# Mutating an antibody Fv against a family I36 peptidase inhibitor

Our starting design was an antibody Fv, modelled against loops and neighbouring strands of a Streptomycetaceae protein from peptidase inhibitor family I36. All structures and binding effects here were computed, and none was measured.

Target: MRIASTARRSLLAGAGAAAALALTAAAPASSAPKESGPDDCYPGWVCFWPEANFGGQMEAYQNPQIHSCDSVPSGTVRSIVNRDDQDWTVSQSWICNGYSKKVASGEVNPDLGDSYGYWK

Starting Fv: VH: EVQLVQSGGDLVQPGGSLRLSCAVSGFTVSSYFMTWVRQAPGRGLEWVSLIGVRVLIAYADSVKGRFTISRDNSKNTLYLQMNSLRVEDTAVYYCARYDEDDGTVSPIQYWGQGTLVTVSS VL: DIQMTQSPSALSASVGDRVTITCQASQDVESYLNWYQQKPGKAPKLLIYDADKLQTGVPSRFSGGGSGTDFTFTISSLQPEDIATYYCHQIGFVPGTFGQGTKVELK

This is the structural model for those sequences.
Amino acid sequence: MRIASTARRSLLAGAGAAAALALTAAAPASSAPKESGPDDCYPGWVCFWPEANFGGQMEAYQNPQIHSCDSVPSGTVRSIVNRDDQDWTVSQSWICNGYSKKVASGEVNPDLGDSYGYWK
Amino acid sequence: EVQLVQSGGDLVQPGGSLRLSCAVSGFTVSSYFMTWVRQAPGRGLEWVSLIGVRVLIAYADSVKGRFTISRDNSKNTLYLQMNSLRVEDTAVYYCARYDEDDGTVSPIQYWGQGTLVTVSS
Amino acid sequence: DIQMTQSPSALSASVGDRVTITCQASQDVESYLNWYQQKPGKAPKLLIYDADKLQTGVPSRFSGGGSGTDFTFTISSLQPEDIATYYCHQIGFVPGTFGQGTKVELK
């Protein structure tokens, strides 16, 4: 058992820090207009909402390839659409170990049952 | 063979700036969580900054707004830009790499050799 | 941030003695606790990870235990080459924080 991040600290470690981009690193998430819904998540994208039932501002990654643990967009996800052809895993742990939920390719999930701060 | 080779340590005056470098080999710097840890003379280890694989960047409260962690993937090098330096920033600075196992972050195993930063008038 | 408190801050022991160091976390970090050895002028070296797992190449006289908030590190029979400062390090919560260190000296 390697999960210690179920405490509120995962919400504090979110995306509030400025990111520096590099050419070979993962691109930052794209922000969508408020009121974007699950049908606005394009094929090949993984789309994140901070609130259940696709509430709040959608953030999305186009064709994500890197499965190393890192923060979800906006530091929290409660609903998610995976239109990518890969499975992804959301976690409450900054090391992405335990307290996790698989988000299968093609999944449309209006309520993850909890808030998650990280993914791989 | 994994190696982290540090450079850029110097003697600087308070209020000055310095950039530390950590050139890595045996892995791609953008593929792992990287961190800076410092140790003041006669003192313990203190975390300074962390950079993740995508967007995670964090700083100790004592350095927020003054220090910037970054990397240049074309040079496979991690940096720490230190501005508005203070006497209490005097320390040996280590860069270090967290390991990874199937996307999961694992403990630090690899450290640079350390570089001394002295802030003194 | 999670505060890590080590005890004692320093100790003296003879070759062959059993040495025990404790580490207390301010919050439950489960088993995400590591132990490092640092000799003067050198970078830290990982000895124990996940509270009780021995890193490859580390002598079996080193061991760790505990979970949650209370952890122990033990040297079953102190050797002269074990003179160093030892640090616990939690990675259960970002950013990962160190204890203040325990200096082990020969008596």

Numbering is sequential along each chain. Antibody residues are marked VH or VL, and the rest belong to the target.

VH F33, L50 and Y98 gathered around target W94, together with VL I91 and V94. The CDR-H2 backbone hydrogen-bonded to D70, while the CDR-H3 backbone paired with those of C69 and I95. This design was our first lead.

## Trial 1: VH V55R and VL F93N/V94D

VH V55 in CDR-H2 bound D70 through its backbone. In CDR-L3, VL F93 grazed W94 and VL V94 rested against it. The combination was predicted to be tolerated, with no clear gain.

The arginine added a salt bridge to D70 and hydrogen bonds to Y61 and S71. The aspartate bonded to S93 and W94, while the asparagine found no steady partner. However, the Fv shifted, losing other backbone bonds to D70 and VH F33's contact with W94, which may have cancelled the gains.

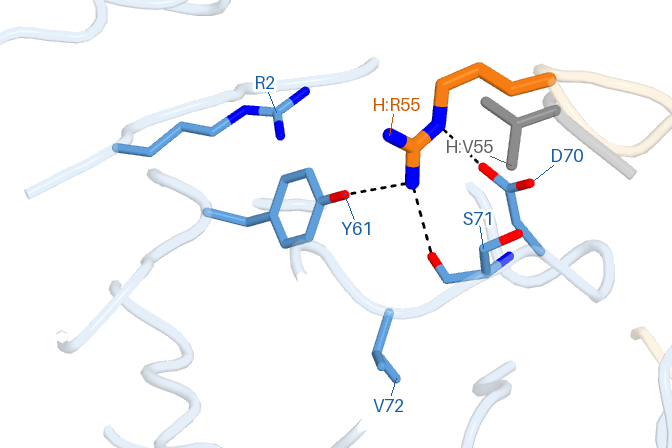
VH V55R near Y61, D70 and S71, with the old side chain gray, the new one orange and target residues blue. The close-ups each come from a single predicted structure, whose polar contacts are dashed; the description keeps to bonds found in a majority of the models.

## Trial 2: VH T104V

VH T104 in CDR-H3 touched N97 and hydrogen-bonded to K120 and the C96 backbone. Predicted affinity was essentially unchanged, so the lead stood.

Valine, similar in shape but lacking the hydroxyl, nestled against the same residues. Packing apparently compensated for the missing hydrogen bonds.

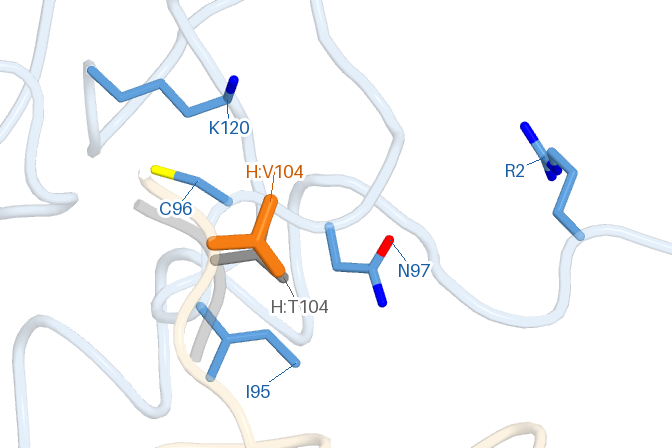
VH T104V beside C96, N97 and K120.

## Trial 3: VH G52Y and VL Y32Q/F93V

VH G52 in CDR-H2 lay at the edge of D70, VL Y32 in CDR-L1 leaned on I95, and VL F93 brushed W94. Together, the mutations were predicted to be damaging.

The new tyrosine reached D70 and W94, and the VL contacts persisted, but VH L56 lost its backbone bond to D70. The bulky ring may have displaced CDR-H2, although the VL mutations could share the blame.

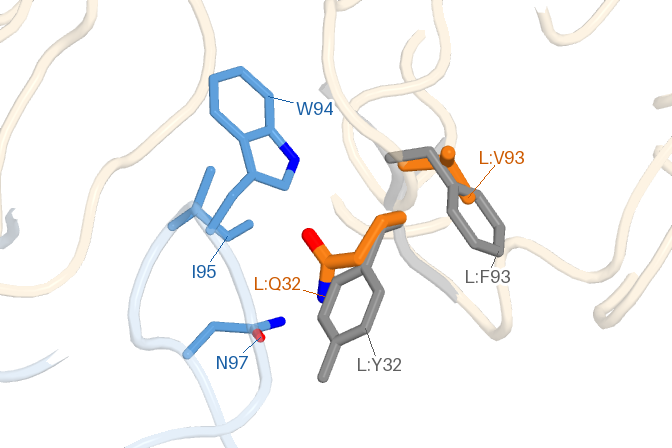
VL Y32Q/F93V with W94, I95 and N97.

## Trial 4: VL I91R

VL I91 in CDR-L3 met W94 with both packing and a backbone hydrogen bond. Arginine was predicted to be tolerated, without displacing the current lead.

The backbone bond survived and the packing moved to I95, suggesting an even trade.

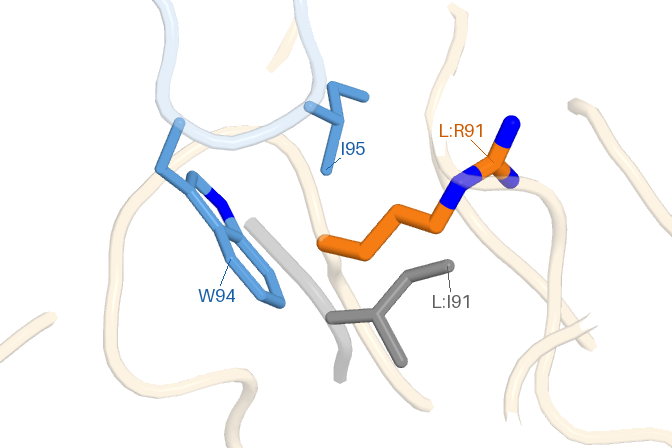
VL I91R next to W94 and I95.

## Trial 5: VL E30Y

VL E30 in CDR-L1 had only a glancing contact with Y99. The mutation left predicted affinity about where it was.

Tyrosine settled against Y99, but this aromatic contact seemed to add little, and we did not carry it forward.

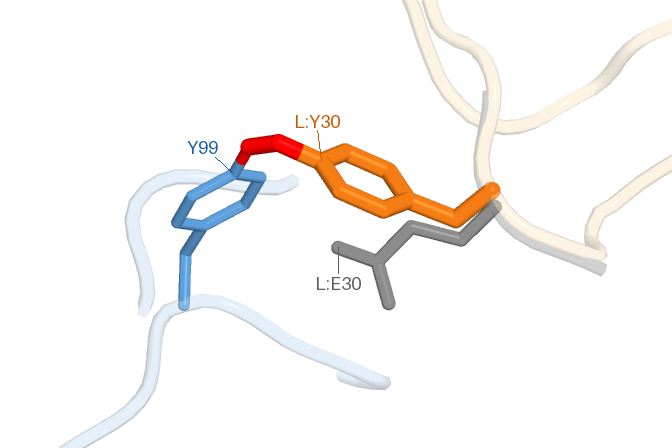
VL E30Y beside Y99.

## Trial 6: VH V53L

VH V53 in CDR-H2 sat against S68 and bonded to D70 through its backbone. With leucine, predicted affinity decreased.

The Fv shifted but both interactions remained, so the contacts did not explain the loss.

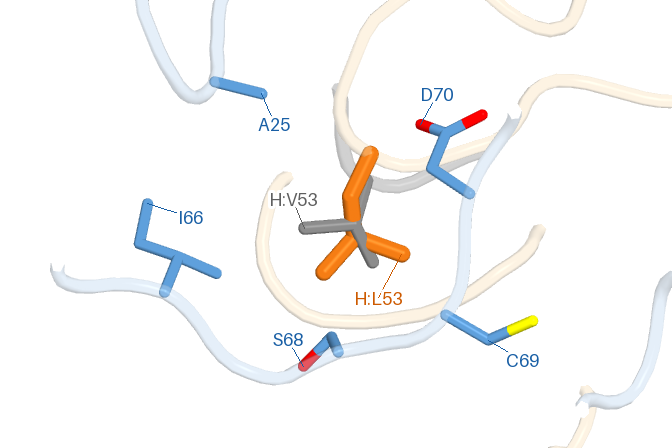
VH V53L among I66, S68, C69 and D70.

## Trial 7: VH E100H/V105D and VL P95Y

In CDR-H3, VH E100 hydrogen-bonded to S68, and VH V105 lay against I95, backbone bonded to backbone. VL P95 in CDR-L3 skimmed W94. This set was predicted to be damaging.

The variant could not be placed reliably on the target. A charge against hydrophobic I95 was a plausible cause, but no mutation was tested separately.

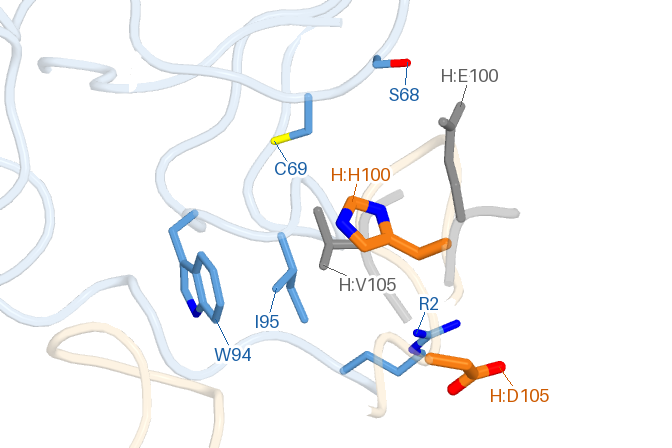
VH E100H/V105D overlaid on the earlier complex, near S68, C69, W94 and I95.

## Trial 8: VL V94I

VL V94 was part of the hydrophobic cluster around target W94. Isoleucine was predicted to be advantageous, and this variant became the current lead.

It kept the same partner as the Fv resettled. Its extra carbon probably covered the tryptophan ring more fully.

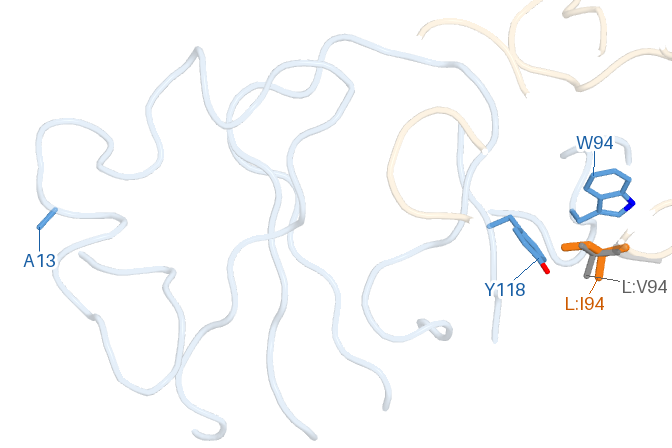
VL V94I with target W94 and Y118.

## Trial 9: VH L56Y/G103D and VL F93Y

VH L56 bonded to D70 through its backbone, VH G103 in CDR-H3 paired with the C69 backbone, and VL F93 was marginal to W94. Predicted affinity decreased sharply.

No dependable arrangement of the complex emerged. Glycine may have been needed for the close approach to C69, though the other mutations could also have contributed.

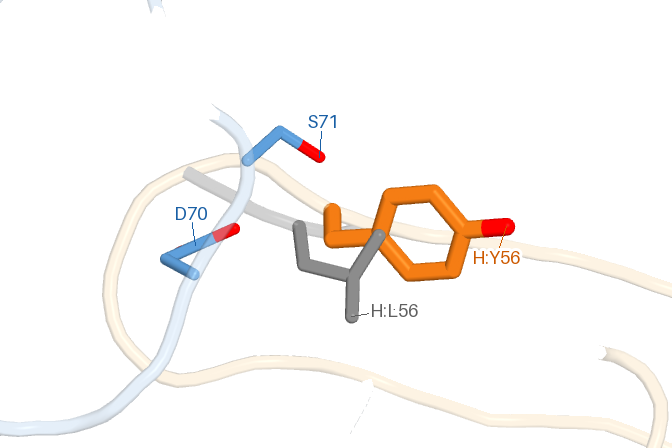
VH L56Y near D70 and S71.

## Trial 10: VH S31N

VH S31 in CDR-H1 scarcely reached S68. The swap was predicted to be tolerated, and the current lead stayed.

Asparagine was just as peripheral, which probably explained the lack of effect.

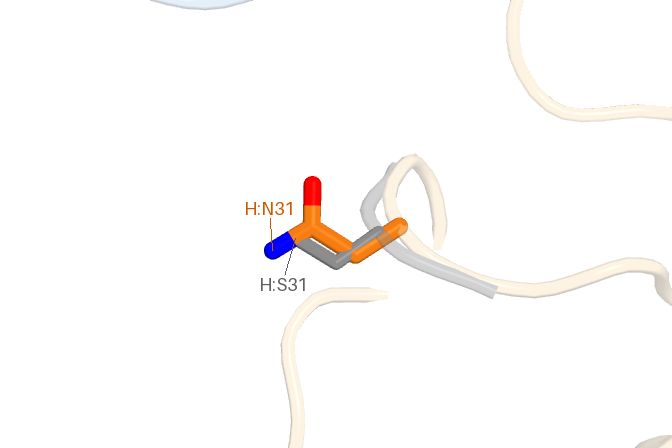
VH S31N, with no target residue close enough to draw.

## Trial 11: VH R54Y/G103R and VL Y32G

In the current lead, VH R54 stretched across Y61, I66, D70 and W119, with hydrogen bonds to I66, S68 and D70. VH G103 paired with C69, while VL Y32 touched I95 and hydrogen-bonded to N97. Replacing them was predicted to be severely damaging.

The complex again became too uncertain to interpret. Two well-connected side chains had gone and the glycine had been enlarged, so no single cause could be assigned.

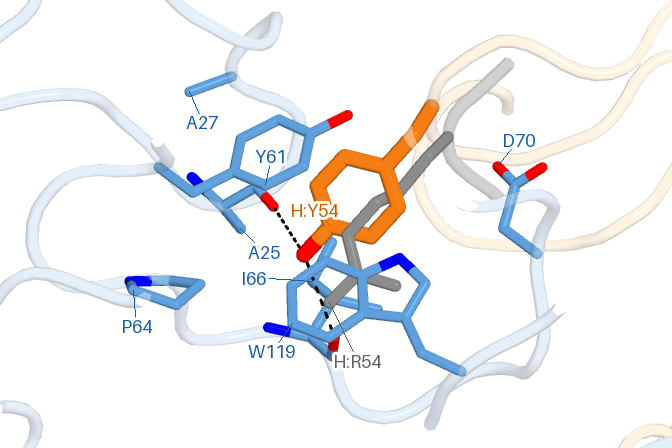
VH R54Y among Y61, I66, D70 and W119.

## Trial 12: VH E100D and VL E30Y/F93N

By now VH E100 only brushed S68, VL E30 touched and hydrogen-bonded to Y99, and VL F93 still grazed W94. Predicted affinity hardly moved, and we kept the current lead.

The aspartate gained a hydrogen bond to S68, the tyrosine kept the Y99 contact without its hydrogen bond, and the asparagine stayed marginal. These small exchanges may have balanced out.

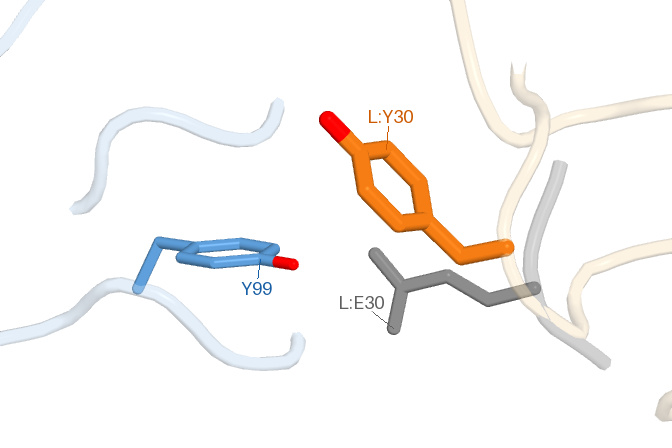
VL E30Y alongside Y99.

## Trial 13: VL G96D

VL G96 in CDR-L3 sat just within reach of W94. Aspartate was predicted to be damaging.

It pressed against W94, the Fv moved, and VL E30 lost its packing with Y99. Crowding a carboxylate against the ring probably cost more than the contact returned.

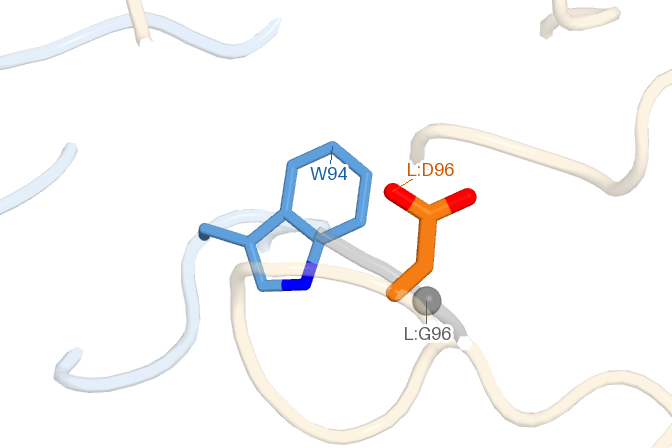
VL G96D next to W94.

## Trial 14: VH G52S/T104V and VL P95T

VH G52 bordered D70, VH T104 engaged C96, N97 and K120, and VL P95 lightly touched W94. Predicted affinity increased, making this variant the current lead.

Serine hydrogen-bonded to D70, valine lay against C96, N97 and K120, and threonine had no steady contact. VH V105 and VL F93 gained interactions with W94, and VH R54 bonded to Y61, although VH V53 lost its bond to D70. A small donor beside D70 was an appealing explanation, especially as VH T104V alone had been neutral earlier, but the credit belonged to the set.

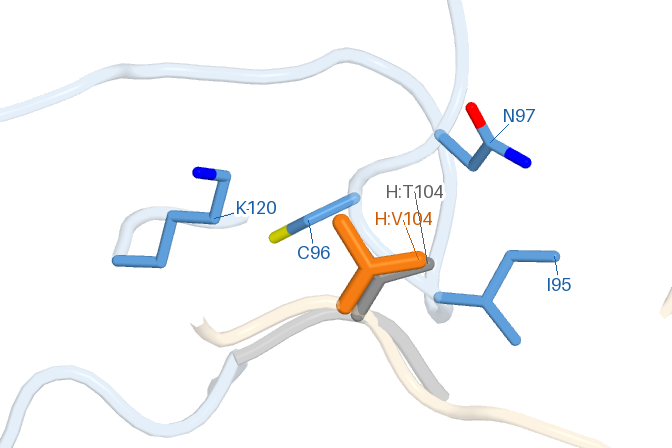
VH T104V with I95, C96, N97 and K120.

## Trial 15: VH S52G/V104T and VL I94D

VH S52 bonded to D70, VH V104 contacted C96, N97 and K120, and VL I94 covered W94. Two reversions plus an aspartate brought a large decrease in predicted affinity.

Threonine recovered its hydrogen bonds, but the serine's bond vanished, and the aspartate offered W94 only a backbone bond. Lost hydrophobic cover may have mattered. Yet in trial 1 this aspartate had kept its packing and been tolerated alongside different mutations, so it could not be blamed alone.

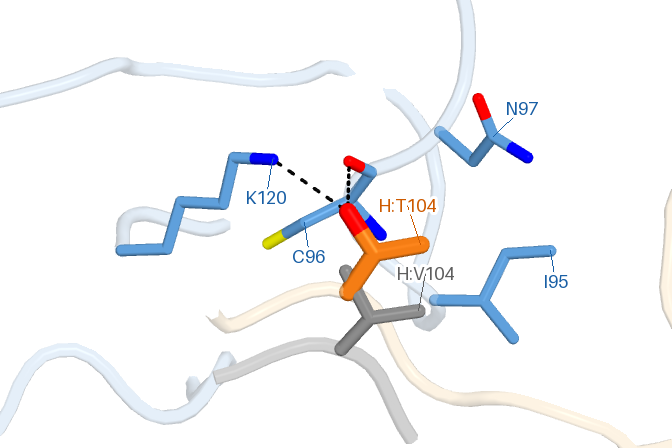
VH V104T with I95, C96, N97 and K120.

## What this target asks of a binder

The best design came from trial 14 and carried VH G52S/T104V and VL V94I/P95T. Its predicted binding was far better than that of the starting design, with moderate confidence in the modelled interface.

Final Fv: VH: EVQLVQSGGDLVQPGGSLRLSCAVSGFTVSSYFMTWVRQAPGRGLEWVSLISVRVLIAYADSVKGRFTISRDNSKNTLYLQMNSLRVEDTAVYYCARYDEDDGVVSPIQYWGQGTLVTVSS VL: DIQMTQSPSALSASVGDRVTITCQASQDVESYLNWYQQKPGKAPKLLIYDADKLQTGVPSRFSGGGSGTDFTFTISSLQPEDIATYYCHQIGFITGTFGQGTKVELK

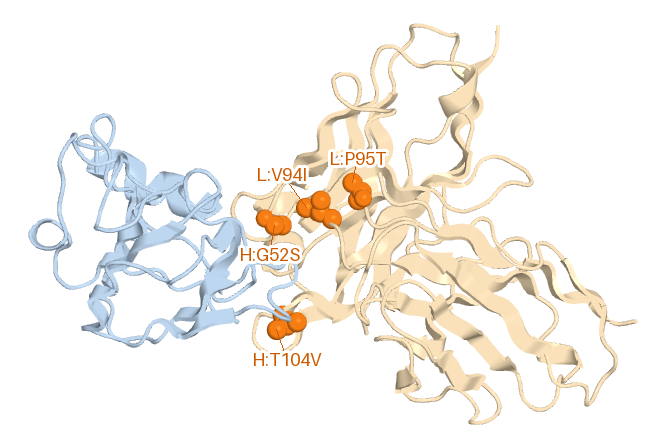
The final complex, with the target pale blue, the Fv pale orange and mutated side chains as orange spheres.

The predictions favored hydrophobic and aromatic side chains around W94 and I95, supplied by VH F33, L50, Y98 and V105 and VL Y32, I91 and I94. Isoleucine at VL 94 was the only gain traced to a single mutation.

At D70, they favored backbone hydrogen bonds from VH 54 to 56 and, within a combination, serine at VH 52. The best design also retained VH R54 across I66 and W119, and VH G103 against C69. Either threonine or valine suited VH 104, while mutations at VH 31 and VL 30 offered little.

The predictions argued against leucine at VH 53 and aspartate at VL 96. More tentatively, since the evidence came from combinations, they discouraged bulk at VH 52, charged replacements at VH 103 or 105, and giving up VH R54 or VL Y32.